# Nanobody mutations against a bacterial stress-response A/B barrel protein

The target was a bacterial stress-response A/B barrel domain-containing protein.

Target sequence: MVRIKLILPAPKEIPMIKHIVMFKLKDKNKENIEKVVEALKTLEGNIDVLRSTEIGVNFTESERSYDIVLITEFDNRDALNVYGPHPKHVPVVETVRSLCSVSVVVDYET

Starting nanobody, numbered sequentially along the chain: QVQLQESGGGLVQAGGSLRLSCAASGRTFSEYTMAWFRQTPGKEREFVAAISWSGGFTLYADSVKGRLTISRGNAKNTVSLQMNVLKPDDTAVYYCAAALNDFDGADFYWGQGTQVTVSS

Here is the predicted structure of the unmutated complex.
């Protein structure tokens, strides 16, 4: 058998960039999880280079587990590059930094 | 790491033009998203414009679209802001900024700022 991607949707006509960030909260509780999720939701539909967003809350407790995931998609690396300083993105990073102890990222082409 | 020096500010009449320039020294200028911000006394810094490291994408605040143009010259380690049809509301200290990739692109190295004053 060739690869797991045979069960994926057909690829788009042009390559896309996935930017995936996982967060651990400084103080993990329902209120703080909600604050991070609500901040991340303000990205949706407000940044023209940001093609899609998905926000997940982890349900598995383990030493390897993170608490929240943000999955974003961009047309190319330049689009991801300008997303960083975007005025709708910067306040979200500030909120996440105040509530989260760790963030880790994986960027890849689809 | 990168050091930024703005120039080109000054006094101009409403409807006039100015060109701000930012010279970068130190490390690899071409690796940074470059931006301009501005600040009036008593307010937080306001985003003005950004340009991706390749120059392929530009981003503008709604208040400046069509009047201000950001550009970069990677061979000369410069970023510029062409400011046309200036309004008194454009009066501010303008800061050149380089986005830090190590902080999700939302933290910046800052220049010292250059004053732009638009008289009515």
């Amino acid at each position: 058998m060739v690869r797991i991607k045979l069960i994926l949707p057909a690829p788009k006509e042009i390559p896309m960039i996935k930017h995936i960030v996982m967060f651990k909260l400084k103080d993990k509780n329902k209120e703080n999880i909600e604050k991070v999720v609500e901040a991340l939701k303000t990205l949706e539909g407000n940044i023209d280079v940001l093609r899609s967003t998905e926000i997940g809350v982890n349900f598995t407790e383990s030493e390897r587990s993170y608490d929240i995931v943000l999955i974003t998609e961009f047309d190319n690396r330049d689009a991801l590059n300008v997303y960083g300083p975007h005025p709708k993105h910067v306040p979200v990073v500030e909120t996440v930094r105040s509530l989260c102890s760790v963030s880790v990222v994986v960027d890849y082409e689809t | 790491q990168v050091q930024l020096q703005e120039s080109g500010g000054g006094l101009v009449q409403a409807g006039g033009s100015l060109r701000l320039s930012c010279a970068a020294s130190g490390r690899t200028f071409s690796e940074y998203t470059m931006a301009w911000f501005r600040q009036t006394p008593g307010k937080e810094r306001e985003f003005v414009a950004a340009i991706s490291w390749s120059g392929g994408f530009t981003l503008y605040a709604d208040s400046v679209k069509g009047r201000l143009t950001i550009s970069r010259g990677n061979a000369k380690n410069t970023v510029s802001l062409q400011m046309n049809v200036l309004k008194p509301d454009d009066t501010a200290v303008y800061y050149c900024a380089a986005a830090l990739n190590d902080f999700d692109g939302a933290d910046f190295y800052w220049g010292q700022g250059t004053q732009v004053t638009v008289s009515s």

All structures and changes in binding described here were computer predictions, with none measured experimentally.

## CDR2 and CDR3 along the target's helices

The first step combined S52Y, G105L and F108Y, and the variant ranked lower than the starting design. The binder's Ser52 had hydrogen-bonded to target Asp78, while its Gly105 and Phe108 lay by target Pro85. The variant had no reliable pose. Every mutation added bulk, so crowding was plausible, but none could be singled out.

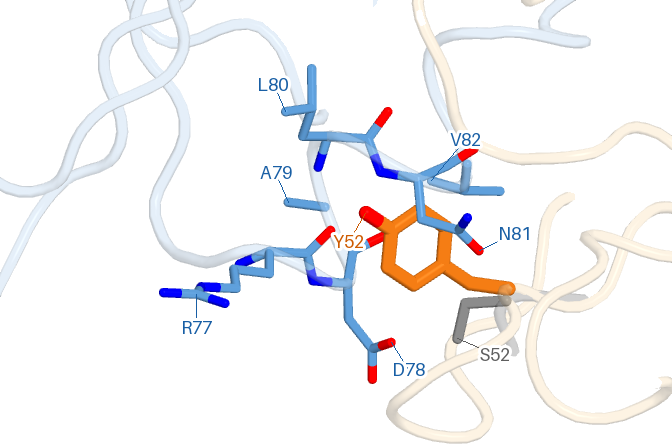
S52Y near target Asp78 and Asn81, overlaid on the earlier pose, with the old side chain gray, the new one orange and target residues blue. In every panel, a dashed line is a polar contact in that particular model; only those that persist from model to model count as bonds in the text.

F108Y alone was predicted to be harmful. In CDR3, Phe108 had rested against target Pro85, a typical pairing of an aromatic ring with proline. The model could not place the tyrosine variant with confidence, perhaps because the added hydroxyl suited this nonpolar contact poorly.

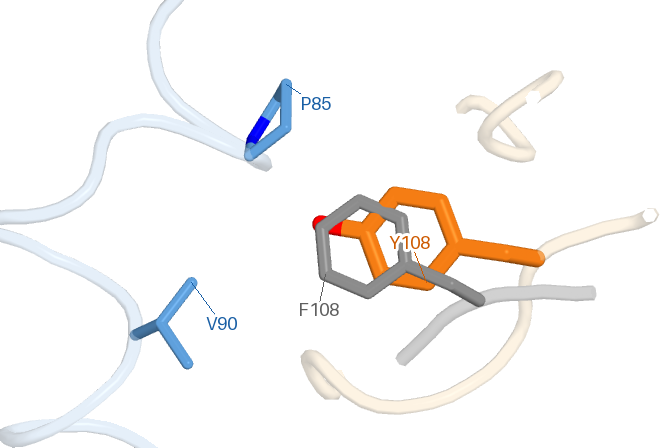
F108Y with target Pro85 and Val90.

Next came D104T, which ranked lower. The binder's Asp104 had only grazed target His89 and Ser103, yet threonine left the binding mode uncertain. Such faint contacts did not explain the loss.

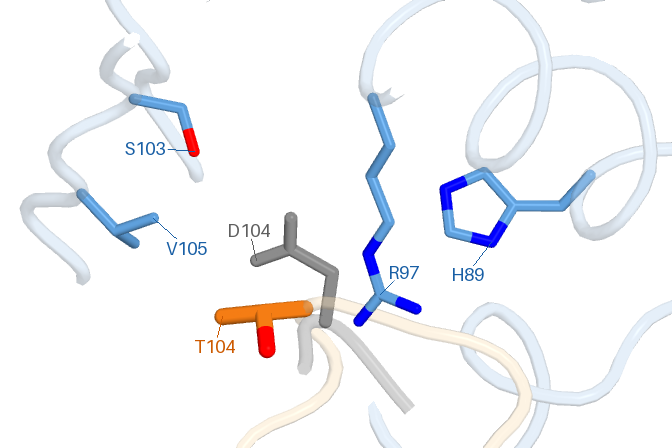
D104T with target His89, Arg97 and Ser103.

F108G was expected to hurt. It removed the ring that had covered target Pro85, and no dependable complex emerged. With both glycine and tyrosine disfavored, the position appeared to prefer a large, fully nonpolar side chain.

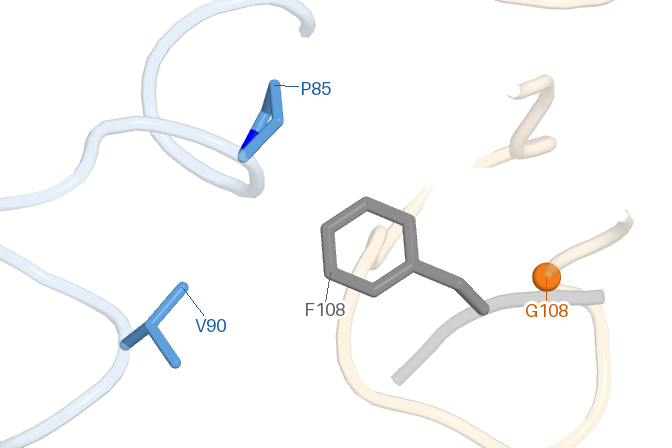
F108G beside target Pro85 and Val90.

The A106F variant ranked below the starting design. The methyl group of the binder's Ala106 had nestled against target Val90 and Val93. Phenylalanine gave no trustworthy pose, suggesting that a ring did not fit the same arrangement of CDR3.

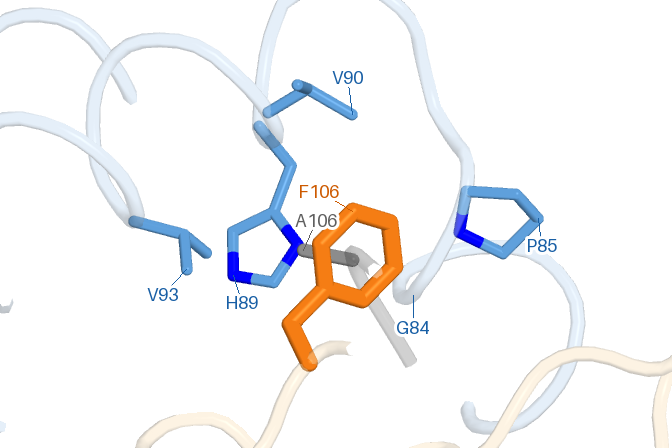
A106F with target Pro85, Val90 and Val93.

## CDR2 around target Asp78 and Val82

A50W was predicted to be harmful. The binder's Ala50, at the base of CDR2, had lain just within reach of target Val82 and Pro85. The tryptophan variant could not be docked reliably, probably because that gap was too narrow for an indole ring.

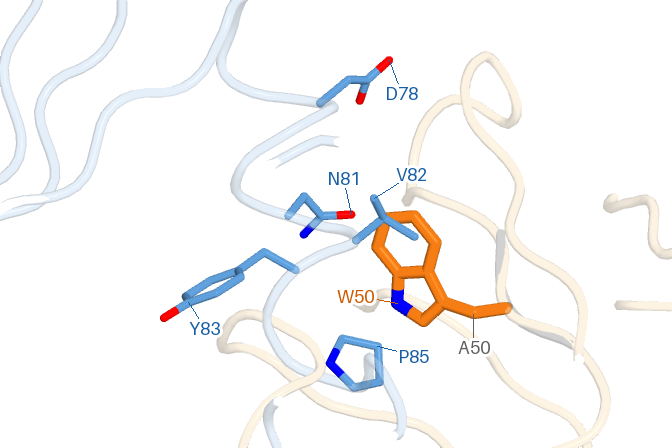
A50W near target Val82 and Pro85, overlaid on the earlier pose.

Together, S52R, W53N and F103I ranked lower. Besides the bond from Ser52 to target Asp78, the binder had held target Asn81 through the packing and backbone of Trp53, whereas Phe103 had no consistent partner. The new pose was uncertain. Arginine might have been too long for the serine's place despite the nearby negative charge, although its effect was not isolated.

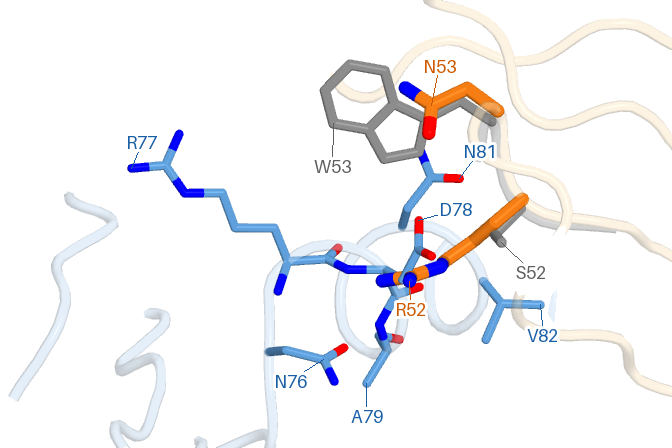
S52R and W53N near target Asp78 and Asn81, overlaid on the earlier pose.

The following step, L59M, was expected to hurt. The binder's Leu59 had leaned on target Val82 and His86, and methionine yielded no convincing complex. Both residues are hydrophobic, so leucine's branched shape may have mattered.

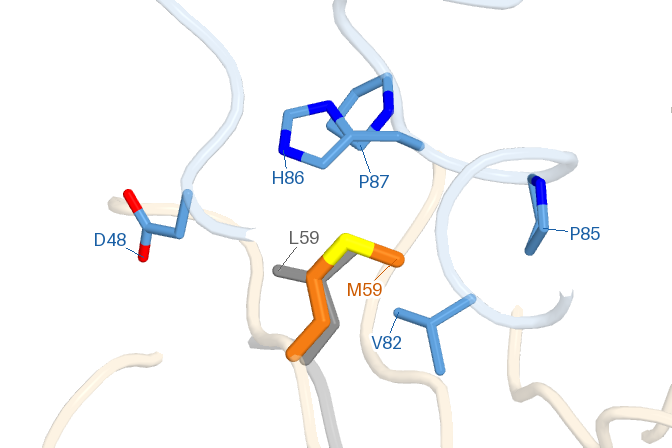
L59M with target Val82 and His86.

F57K ranked higher and became the current lead. The binder's Phe57 had spread across target Val49, Asn76, Asp78, Ala79 and Val82, of which lysine retained Val49, Asp78 and Val82. Elsewhere in the binder, Thr33 gained packing against target Asn81, Gly56 lost its backbone hydrogen bond to Asp78, and Leu59 parted from Val82. A flexible chain with a positive tip may have suited this partly greasy, partly acidic patch, although no salt bridge was modelled.

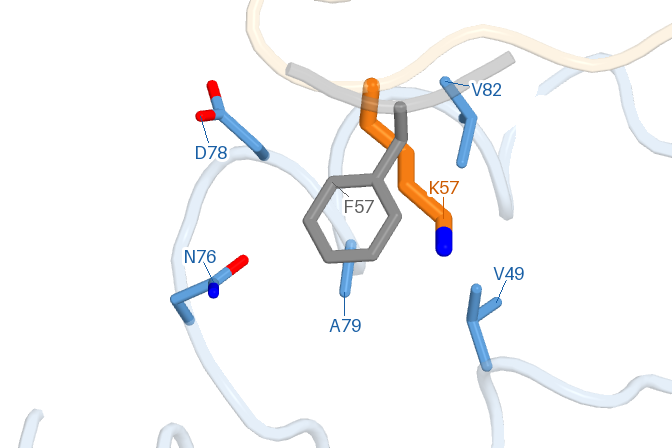
F57K with target Val49, Asp78 and Val82.

The combination of W53R, K57M and F103A ranked far higher and was carried forward as the current lead. The binder's Arg53 kept the packing and backbone bond to target Asn81, but not a hydrogen bond that Trp53 had made to Asp78 in the lysine variant. Met57 lay against target Asp78, Ala79 and Val82, offering an unbranched chain without lysine's charge. In CDR3, Phe103 had only skimmed target His19, Tyr83 and His89, whereas Ala103 settled against His19. The smaller residue may have let the loop sit closer, but the gain could not be assigned to any one mutation.

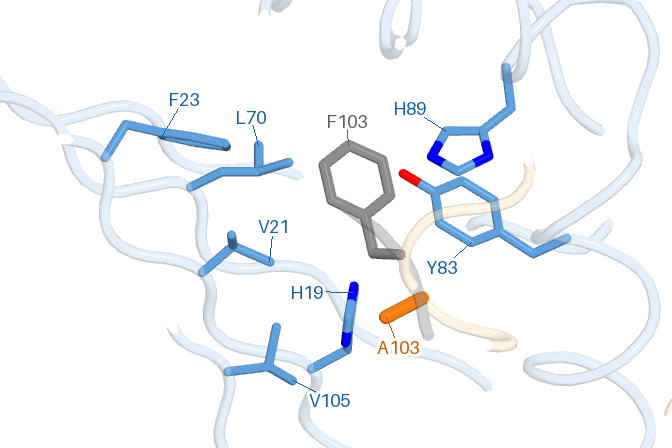
F103A with target His19, Tyr83 and His89.

A50R ranked far below the current lead. The binder's Ala50 had been in marginal contact with target Pro85, and arginine left the model without a credible pose. As with tryptophan, lack of room was the likely cause.

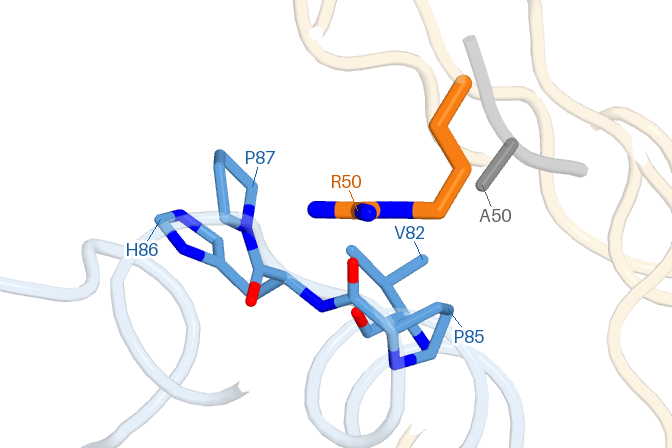
A50R with target Val82 and Pro85.

## CDR3 between target His19 and Arg97

D102S, D104L and F108Y were jointly predicted to be very harmful. The binder's Asp102 had hydrogen-bonded to target Asn81 and, backbone to backbone, to Gly84, but Ser102 merely brushed target Arg97. Where Asp104 had made only light contact, Leu104 lay against target Arg97, Val102 and Ser103, with backbone bonds to Arg97 and Ser103. Tyr108 stayed on target Pro85. The binder's Ala103 and Ala106 exchanged their packing on target His19 and Val93 for backbone bonds to Ser103 and Arg97, respectively. The loop had apparently shifted, and its new contacts did not make up for the combined changes.

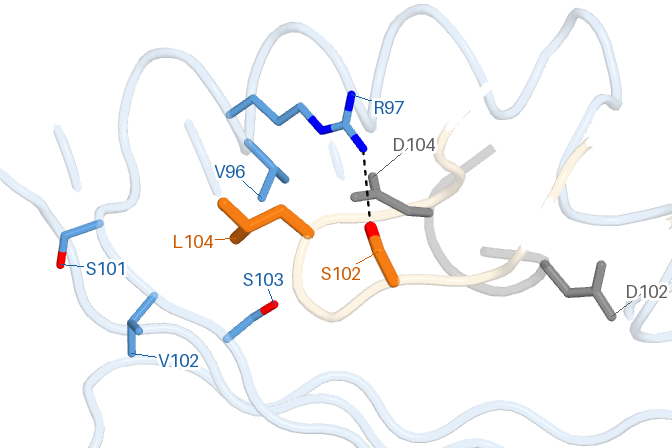
D104L and D102S near target Arg97, Val102 and Ser103, with the old binder overlaid on the new pose.

A103V was predicted to be harmless but brought no gain, so alanine stayed. The binder's Val103 gave up the contact with target His19 and only approached target Ser103 and Val105. Packing on His19 from this position therefore seemed dispensable.

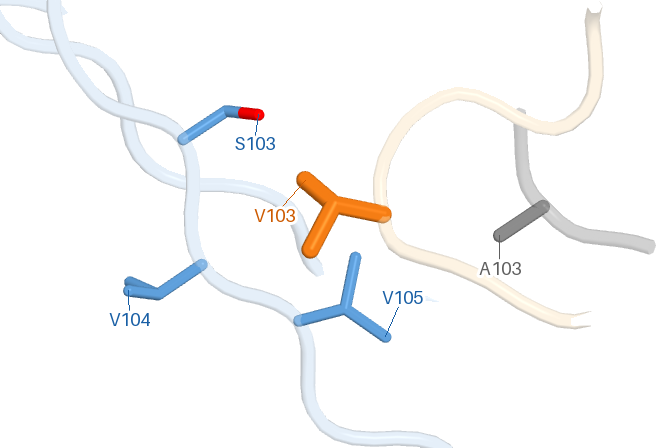
A103V near target Ser103 and Val105, with the old binder overlaid on the new pose.

With T33V, D104F and A106F, the design ranked about level with the current lead, which was retained. In CDR1, Val33 met target Asn81 and Pro85 just as the similarly shaped threonine had. The binder's Phe104 replaced faint contacts with packing on target Arg97, Ser101 and Val102 and a backbone bond to Ser103. Phe106 left target Val93 for Gly84 and Pro85, and its backbone bonded to Arg97. These gains may have offset the loss of the binder's Ala103 contact with His19 and its Asp107 salt bridge with Arg97. A106F had ranked lower on its own in the starting design, so its effect seemed to depend on the surrounding loop.

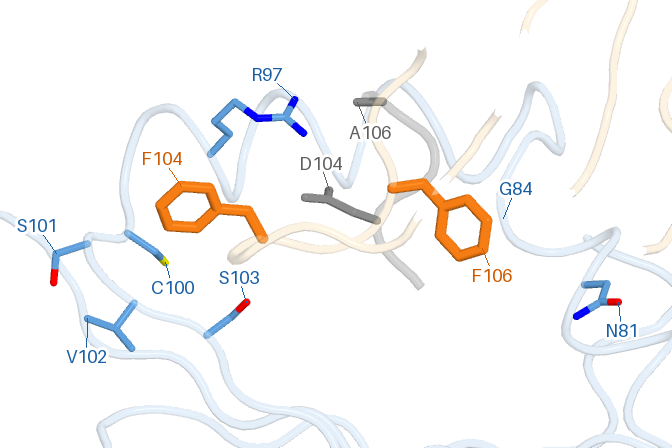
D104F and A106F near target Gly84, Arg97 and Val102, with the old binder overlaid on the new pose.

## Polar positions in CDR2 and CDR3

S52K, R53Y and G56S were expected to hurt greatly as a set. The binder's Ser52 had bonded to target Asp78, Gly56 had sat close to the same residue, and Arg53 had engaged target Asn81. No reliable complex remained. Every large replacement for Ser52 had accompanied a lower rank, consistent with a tight site, though other mutations were always present.

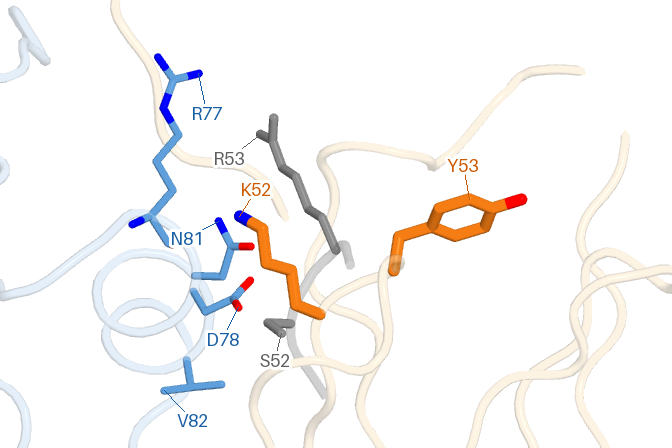
S52K and R53Y near target Asp78 and Asn81, overlaid on the earlier pose.

The step combining S54G, D107N and F108Y ranked far lower. The binder's Gly54 lacked the hydroxyl that had bonded to target Asp78, and neutral Asn107 could not maintain the salt bridge to target Arg97. Tyr108 moved from target Pro85 to Gly84 and Val93, hydrogen-bonding to the Gly84 backbone. The binder's Ala50 gained packing on Pro85, while its Ala106 lost Val93. The missing polar contacts probably contributed, but F108Y had also been unfavorable alone.

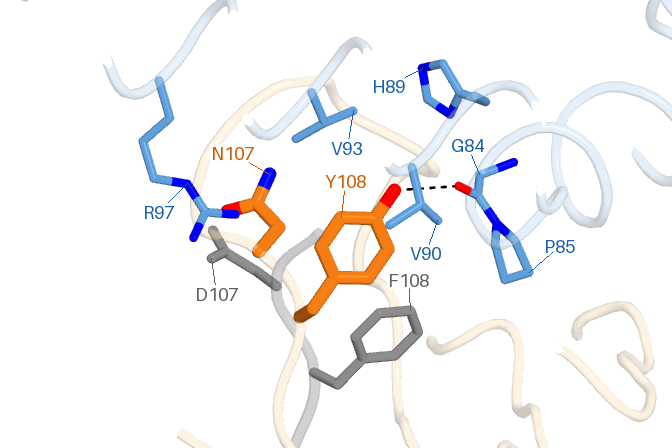
F108Y and D107N with target Gly84, Pro85, Val93 and Arg97.

N101E was predicted to be helpful and became the current lead. Neither asparagine nor glutamate at this CDR3 position touched the target consistently, and the binder's Ala103 lost its packing on target His19. The contacts did not account for the gain, which may have come indirectly from charge or loop shape.

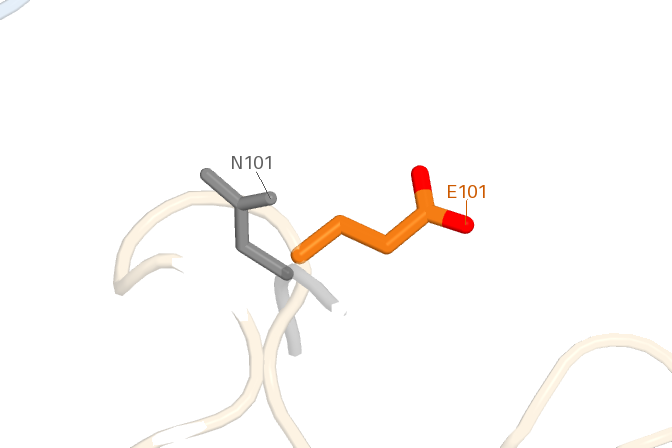
N101E, with no target residue near enough to be drawn.

## The complete interface

The best design carried W53R, F57M, N101E and F103A. It ranked far higher than the starting nanobody, and its interface was modelled with confidence.

Final sequence: QVQLQESGGGLVQAGGSLRLSCAASGRTFSEYTMAWFRQTPGKEREFVAAISRSGGMTLYADSVKGRLTISRGNAKNTVSLQMNVLKPDDTAVYYCAAALEDADGADFYWGQGTQVTVSS

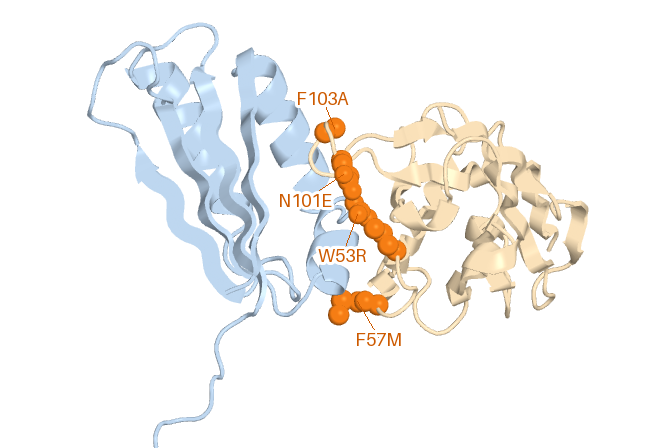
The final complex, with the target pale blue, the binder pale orange and side chains that differ from the start shown as orange spheres.

## What the predictions favored

Around target Asp78 and Asn81, the predictions favored small hydroxyl side chains at binder positions 52 and 54, both bonding to Asp78, with the backbone of residue 53 holding Asn81. Position 57 appeared to suit a flexible, unbranched chain over Asp78 and Val82, either lysine or, in the best design, methionine.

Target Pro85 was enclosed by the binder's Thr33, Phe47 and Phe108, with Leu59 on the neighboring His86. Phenylalanine was preferred at 108 and leucine at 59. In CDR3, the best design used small residues at 103 and 106, the latter against target Val90 and Val93. Its Asp104 hydrogen-bonded to target His19 and His89, and its Asp107 paired with Arg97, although a variant with aromatic residues at 104 and 106 ranked similarly without that salt bridge. Glutamate was favored at 101 despite making no steady contact.

The predictions argued against bulky residues at binder position 50 and probably 52, tyrosine or glycine at 108, methionine at 59, and the lone mutations D104T and A106F in the starting design. They also disfavored combinations that removed the polar contacts of the binder's Ser54 and Asp107, or of its Asp102, even when new contacts formed elsewhere.